A phenylalanine on one of the target's helices is the most distinctive residue of this site, which also takes in a nearby pair of serines, a valine-rich helix bearing an arginine, and some acidic loops. The target is an anti-anti-sigma factor from Amycolatopsis, and the binder is a 65-residue minibinder with two helices. All structures and binding changes here come from computer prediction, with nothing measured in the lab.

Target sequence: MSTPFTTSLGEAPDGGRVLTLTGEIDLTNVEELRTALDLATRDVRPVTVDLTRVEYLDSSGLTSLFAYTDDHELRIVASSLLARVLNVSGLTQVADVTIVD

Starting binder: NKKKRLKEIIRALIASGRNLMKIFKKIKKKFDPEDEQGQQLIEDFYELAEDEMDYIERKLEEAEQ

Predicted complex (target, then binder):
């Protein structure tokens, strides 16, 4: 059984997209993350990736998120649990990262 | 089947190593290891790598039960 992980794509009040991720992201489910990111970034609207319900994010998830910052405007919202890994991956330098408690 | 599970773990280790090396290359490109920020990022990288290895090991143990 793969690691439990869910995605939900919704709309922000400003007309952008919000991709909400829940659970743990690892090599067993990172392709689901990429599929969700593909769908969320299909147009030019800003995308917020909500990681506040993500309890674990491995190197595969980090590199996947980073790859989508090249051509897309990403905002990332995460709990303090993820702050260090988001920084070490370089995401804080290429995306708008907000840490919430 | 234990042989199938071992192949899955080996593939996970190889993929993990490739991803960790991508992160390490970013650290080397962006930060001077002589300065405090560079040293902190290297320490954070080691912690990430150790945590990921521990996570993979735990998943292996779960699969063997």
């Amino acid at each position: 059984m793969s690691t439990p992980f869910t995605t939900s794509l919704g709309e922000a009040p400003d007309g952008g997209r919000v991709l909400t991720l829940t659970g743990e992201i690892d090599l067993t489910n990172v392709e689901e993350l990429r599929t969700a990111l593909d769908l969320a970034t299909r147009d030019v609207r800003p995308v917020t990736v909500d990681l506040t319900r993500v309890e674990y994010l491995d190197s595969s998830g980090l590199t996947s998120l980073f790859a989508y910052t090249d051509d897309h405007e990403l905002r990332i919202v995460a709990s303090s649990l993820l702050a260090r890994v988001l920084n070490v991956s370089g995401l804080t330098q290429v995306a708008d990262v907000t840490i919430v408690d | 089947n234990k042989k199938k599970r071992l192949k899955e773990i080996i593939r996970a280790l190889i993929a993990s190593g490739r991803n960790l090396m991508k992160i390490f290359k970013k650290i080397k490109k962006k930060f001077d290891p002589e300065d405090e920020q560079g040293q902190q990022l290297i320490e954070d990288f080691y912690e990430l790598a150790e945590d990921e290895m521990d996570y993979i090991e735990r998943k292996l143990e779960e699969a063997e039960q």

In the starting model, the binder's first helix runs past the target's Leu27, Ser59, Thr63 and that phenylalanine, Phe66. Its second helix reaches from the target's Arg84 and Val88 to the loop residues Asp26 and Tyr56. Mutations always refer to the binder, and each mutant is built on the running best and compared with it. Both chains have a position 27 and a position 56, so watch which is meant.

With K22Q+F45L+E47K, the binder's predicted hold on the target loosens, and the model can no longer place it reliably. Binder Lys22 had rested against target Thr63, binder Phe45 had grazed Val88, and binder Glu47 had formed a salt bridge with Arg84. A lysine facing that arginine would turn attraction into repulsion, a plausible cause, though the three mutations can't be separated. The starting design stays.

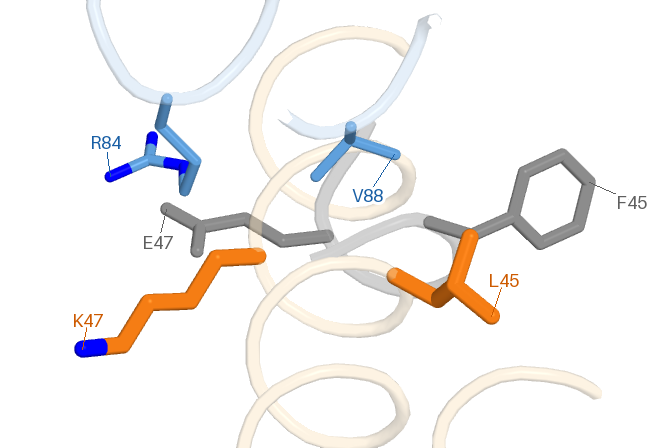
E47K and F45L near target Arg84 and Val88, with old side chains in gray, new ones in orange and target residues in blue. Throughout, dashed lines are the polar contacts of just the one model drawn; some don't hold up in repeat predictions, and the text doesn't count them.

Applied to the starting design, R11E+A12M+I27L is predicted to be beneficial for binding. Binder Met12 settles against target Leu27, which the alanine had hardly reached, and Glu11 brushes the same leucine. The binder's own new Leu27 touches target Val88 more lightly than the isoleucine did. Better cover of the target's hydrophobic loop residue may be the reason, but no single mutation can claim the gain. This becomes the running best.

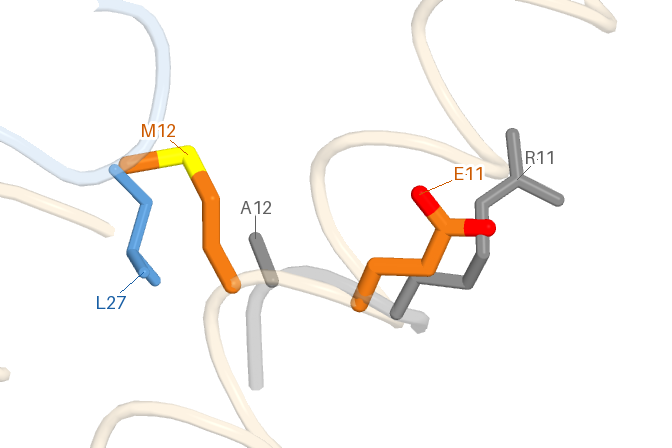
A12M and R11E beside target Leu27.

K26F+I56Y favors binding in the model. On the first helix, binder Phe26 keeps the lysine's contact with target Phe66 and adds Gly90, putting an aromatic ring on a nonpolar surface. On the second, Ile56 had no lasting contact, whereas the binder's Tyr56 lies against target Asp26 and Leu27 and hydrogen-bonds to Asp58 and the Leu27 backbone. Either could account for the gain, and both are carried forward.

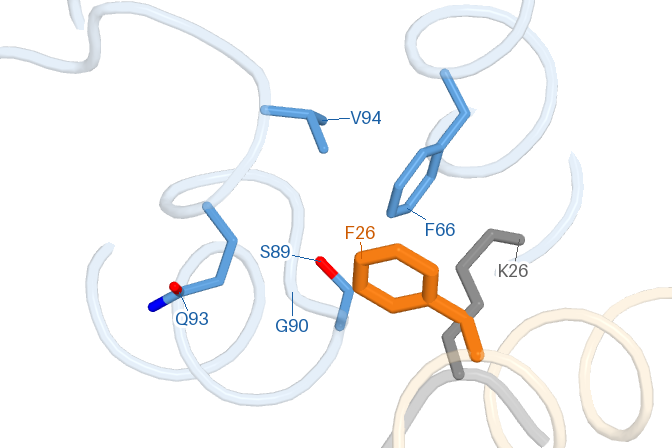
K26F with target Phe66, Gly90 and their neighbors.

With K59A, the predicted hold is essentially unchanged. Binder Lys59 loses its salt bridge to target Glu24, and the alanine makes no regular contact. Charge pairs at the edge of an interface often add little, since water solvates both partners well, and that may apply here. The running best keeps its lysine.

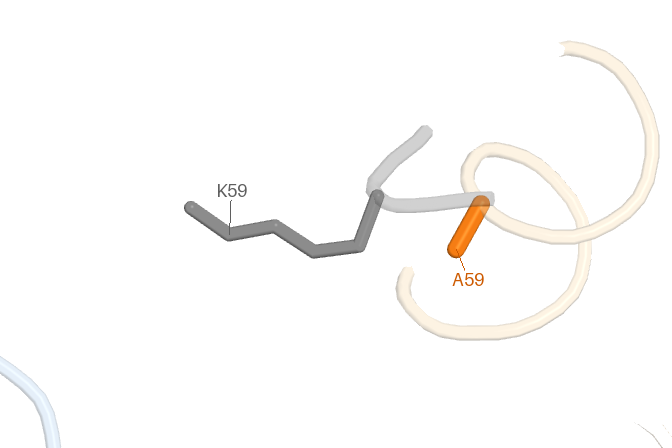
K59A, with the old binder laid onto the new pose and no target residue close enough to draw.

D51E+Y55F is predicted to be neutral for binding. Binder Asp51 had only skimmed target Tyr56, and the longer Glu51 forms a salt bridge with Arg84. Meanwhile, removing the hydroxyl from binder Tyr55 costs the hydrogen bond to target Asp26 and leaves the ring in slight contact with Asp26 and Tyr56. A gain and a loss may cancel, or both may be small. Neither mutation is kept.

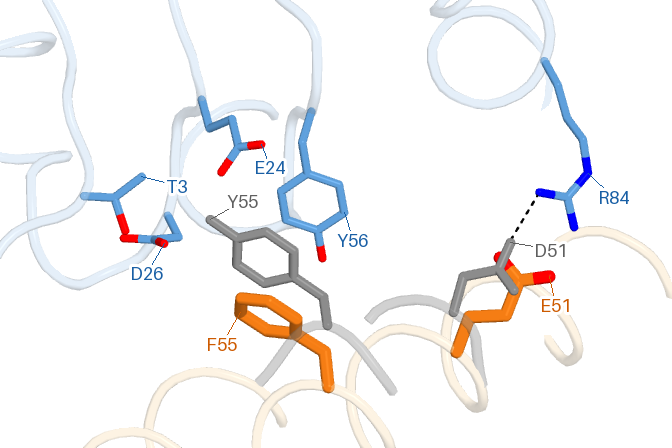
Y55F and D51E among target Glu24, Asp26, Tyr56 and Arg84.

D44N, on the second helix, has a neutral influence on computed binding. Asparagine is about the size of aspartate and still sits against target Val88, but it gives up the salt bridge with Arg84. The charge at binder position 44 therefore looks dispensable. The running best is unchanged.

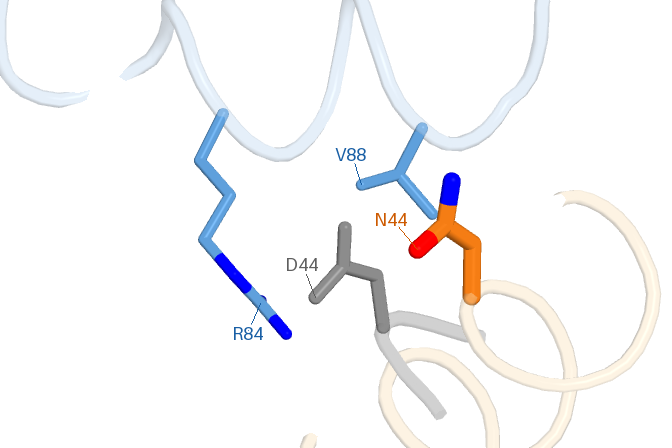
D44N next to target Arg84 and Val88.

With Y56N, the modelled hold stays about the same. The binder's Tyr56 loses its packing against target Asp26 and Leu27 along with its hydrogen bonds, and the asparagine replaces none of this. So an impressive set of contacts can be worth little. It also suggests that K26F supplied much of the earlier gain, although that mutation is never tested alone. The tyrosine stays.

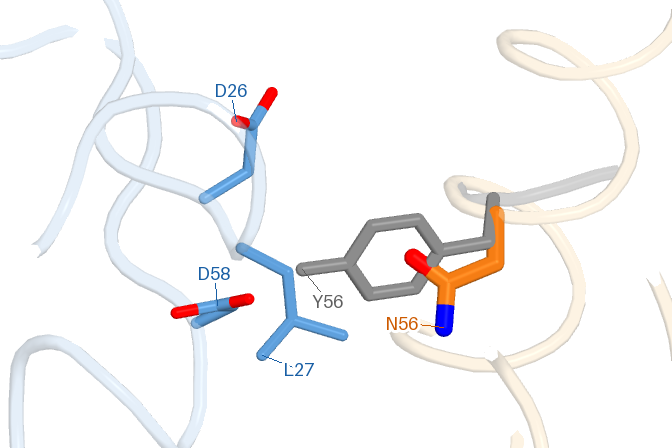
Y56N near target Asp26, Leu27 and Asp58.

Applied to the running best, D44I is predicted to be strongly detrimental, leaving no dependable binding arrangement. Binder Asp44 had paired with target Arg84 and leaned on Val88. Losing the charge can't be the whole explanation, because asparagine was tolerated. More likely the branched, nonpolar isoleucine fits poorly beside the arginine and the nearby target backbone. It is discarded.

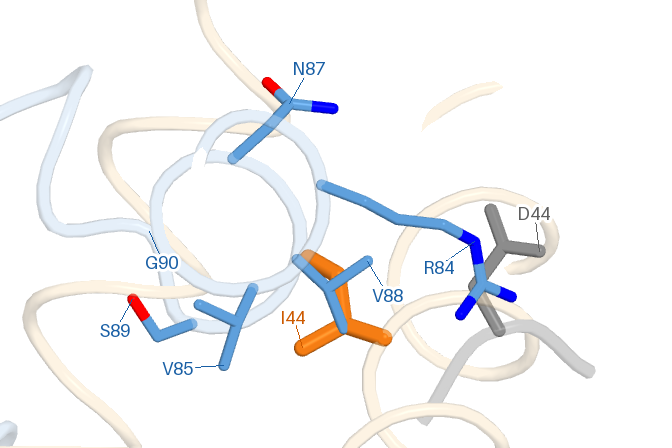
D44I laid onto the earlier design's pose, with target Arg84, Val88 and surrounding residues.

F45L+L48I disfavors binding in the model. Binder position 45 still meets target Val88, and position 48 still meets Val85 and Val88, so the contacts don't explain the drop. A smaller side chain at 45 or a differently branched one at 48 might fit the valines less snugly, or disturb the binder's own core. Phe45 and Leu48 stay.

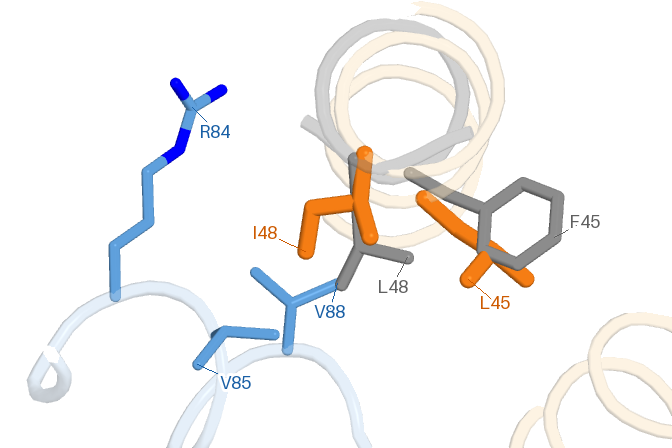
L48I and F45L against target Val85 and Val88, with Arg84 nearby.

With L27H+Y55F+Y56N, the predicted hold loosens. Binder His27 stays against target Val88 and adds a hydrogen bond to its backbone. Binder Phe55 keeps its packing but cannot hydrogen-bond to target Asp26, and Asn56 again makes no lasting contact. Y56N was neutral alone and Y55F was part of a neutral pair, which casts suspicion on the polar histidine in a hydrophobic spot. However, weakening both neighboring tyrosines at once could also be responsible. Nothing is carried forward.

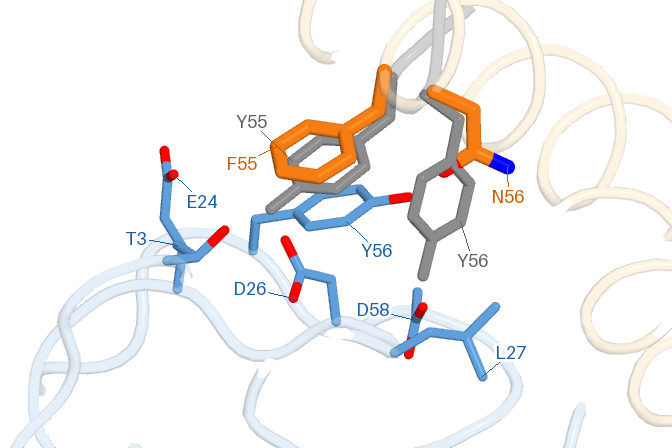
Y55F and Y56N facing target Glu24, Asp26, Leu27, Tyr56 and Asp58.

M12L is expected to be neutral for binding. In this comparison binder Met12 only grazes target Leu27, and the leucine sits more fully against it, to no clear benefit. Either medium-sized hydrophobic side chain seems to serve, and the methionine remains.

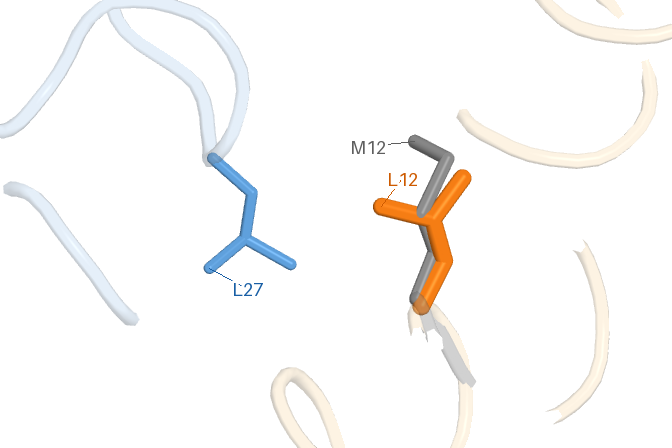
M12L beside target Leu27.

P33Y+D44N favors predicted binding. Pro33, in the loop between the binder's helices, had no regular contact, while Tyr33 reaches out to hydrogen-bond with target Gln93. Binder Asn44 again keeps Val88 and drops the salt bridge to Arg84. The first helix also adjusts, with Asn19 gaining a hydrogen bond to target Ser59 and Ile23 meeting Phe66. Since D44N alone was neutral on the same background, P33Y is the likely driver, through its new contact or a change in loop shape. Both enter the running best.

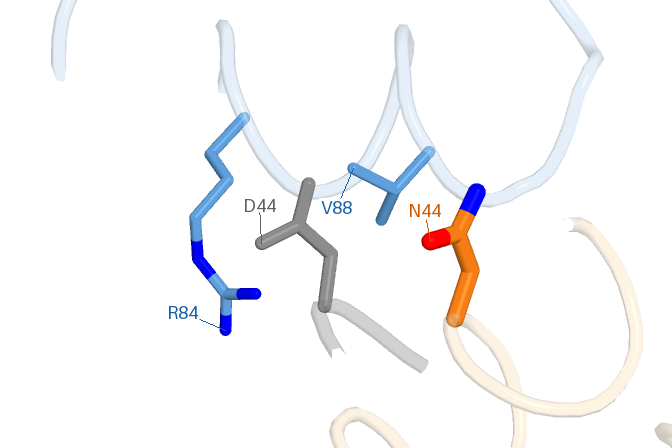
D44N with target Arg84 and Val88.

With S16R+F31M, the modelled hold loosens sharply. Binder Phe31 had been seated against target Gln93 and Val94, and the methionine makes only glancing contact with them. Binder Arg16, like the serine before it, hardly meets target Ser59. Losing the ring's flat packing surface is a reasonable explanation, but a bulky, charged residue at 16 could contribute too. Both are dropped.

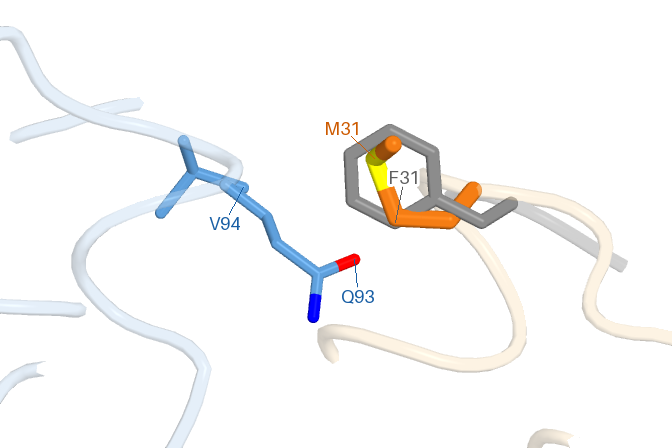
F31M near target Gln93 and Val94.

Applied by itself, S16Q is predicted to be neutral. The binder's glutamine just skims target Ser59, as the serine did. Position 16 apparently has room for a longer, flexible, uncharged side chain but gains nothing from it, so Ser16 stays.

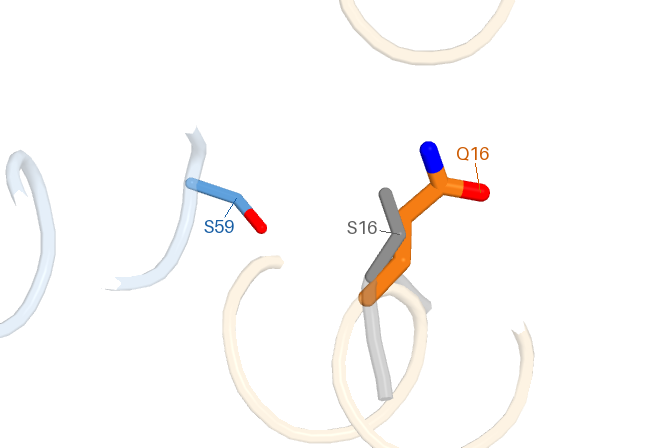
S16Q next to target Ser59.

L27W+N44W strongly disfavors binding in the model. Binder Leu27 had been touching target Phe66, whereas the tryptophan lies against Val88, Gly90 and Gln93 and hydrogen-bonds to the Val88 backbone. Binder Trp44 adds contact with Arg84 to that with Val88. Elsewhere, binder Asn19 loses its hydrogen bond to Ser59 and Ile23 leaves Phe66. The large rings probably push the first helix out of its preferred seat, though the blame can't be divided between them. The running best stands.

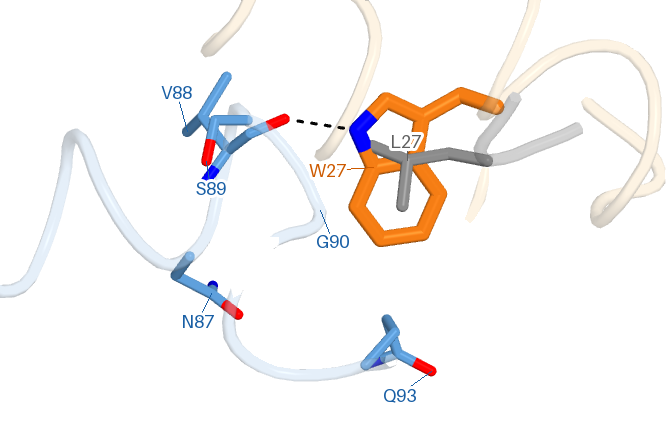
L27W, with the old binder laid onto the new pose, near target Val88, Gly90 and Gln93.

With L20F, the predicted hold tightens. Binder position 20, on the first helix, rests against target Ser59 both before and after, so no new partner explains the gain. The broader ring may fill the space over this small residue more completely, or steady the binder's helices. This mutant becomes the running best.

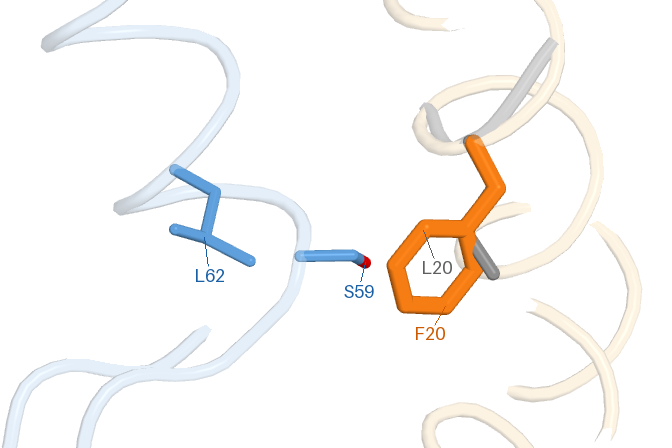
L20F with target Ser59 and Leu62.

A15Q is predicted to be neutral for binding. Binder Ala15 lies against target Leu27, and the glutamine keeps that contact without adding another. Its amide has little to offer a leucine, which fits the lack of gain. The alanine is retained.

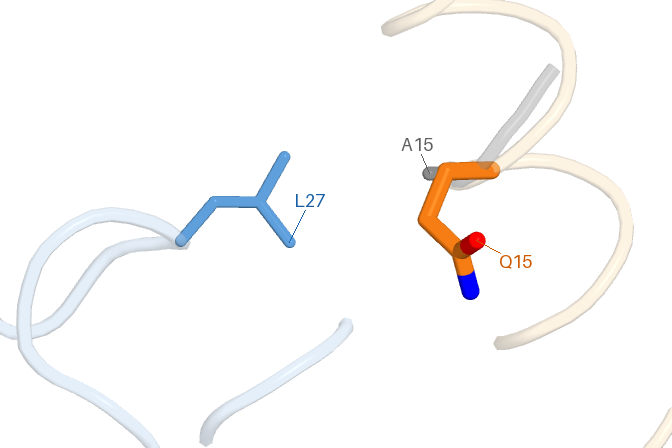
A15Q beside target Leu27.

L27A+Y55E strongly disfavors computed binding, and the model finds no convincing placement for the binder. Binder Leu27 had covered target Phe66 and Gly90, which alanine is probably too short to do. Binder Tyr55 had lain against target Glu24, Asp26 and Tyr56, hydrogen-bonding to Asp26. A glutamate there removes the ring and brings negative charge to an acidic loop. Either mutation could be costly, and neither is kept.

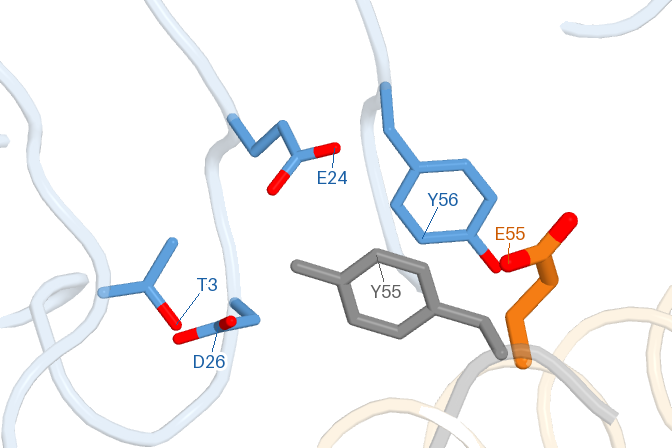
Y55E laid onto the earlier design's pose, with target Glu24, Asp26 and Tyr56.

With S16H, the predicted hold loosens. The binder's histidine makes the same faint contact with target Ser59 as the serine, so the contacts offer no explanation. Given that glutamine was tolerated, a rigid ring may be harder to accommodate here. The result also cautions against blaming F31M alone for the drop with S16R+F31M. Ser16 stays.

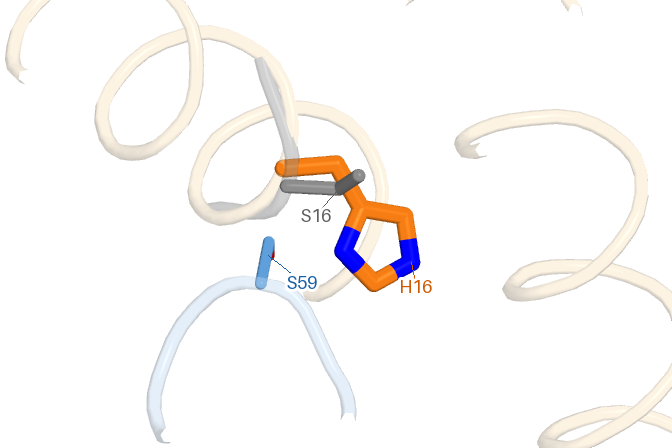
S16H next to target Ser59.

The best design overall is the L20F mutant, which carries R11E+A12M+L20F+K26F+I27L+P33Y+D44N+I56Y relative to the start. It is predicted to bind far better than the starting design, with a confidently modelled interface.

Final binder: NKKKRLKEIIEMLIASGRNFMKIFKFLKKKFDYEDEQGQQLIENFYELAEDEMDYYERKLEEAEQ

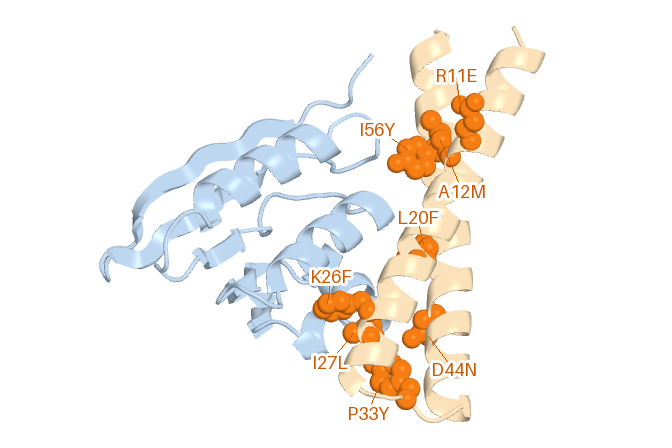
The whole final complex, with the target in pale blue, the binder in pale orange and side chains that differ from the start as orange spheres.

For this target, the predictions favor a hydrophobic, partly aromatic face on the binder's first helix. Binder Phe20 sits over target Ser59, while Ile23, Phe26 and Leu27 gather around Phe66, and Phe31 meets Gln93 and Val94. A tyrosine at loop position 33 extends that face to Gln93, and methionine or leucine at 12 covers the target's Leu27. Of these, Phe20 has the most direct support, since it improves the prediction on its own.

On the second helix, the predictions favor keeping binder Phe45 and Leu48 against the target's Val85 to Ser89 stretch, a small polar residue at 44, an acid at 47 facing Arg84, and an aromatic ring at 55 by the acidic loop. Binder Asn19 and Glu52 hydrogen-bond to target Ser59 in the final model, but neither is tested by mutation. The charges at binder positions 44 and 59 and the tyrosine at 56 each look dispensable.

The clearest things to avoid are isoleucine at 44 and histidine at 16. With less certainty, because they come in combinations, the predictions also argue against alanine, histidine or tryptophan at 27, tryptophan at 44, arginine at 16, smaller replacements for Phe31 or Phe45, isoleucine at 48, lysine at 47 and glutamate at 55.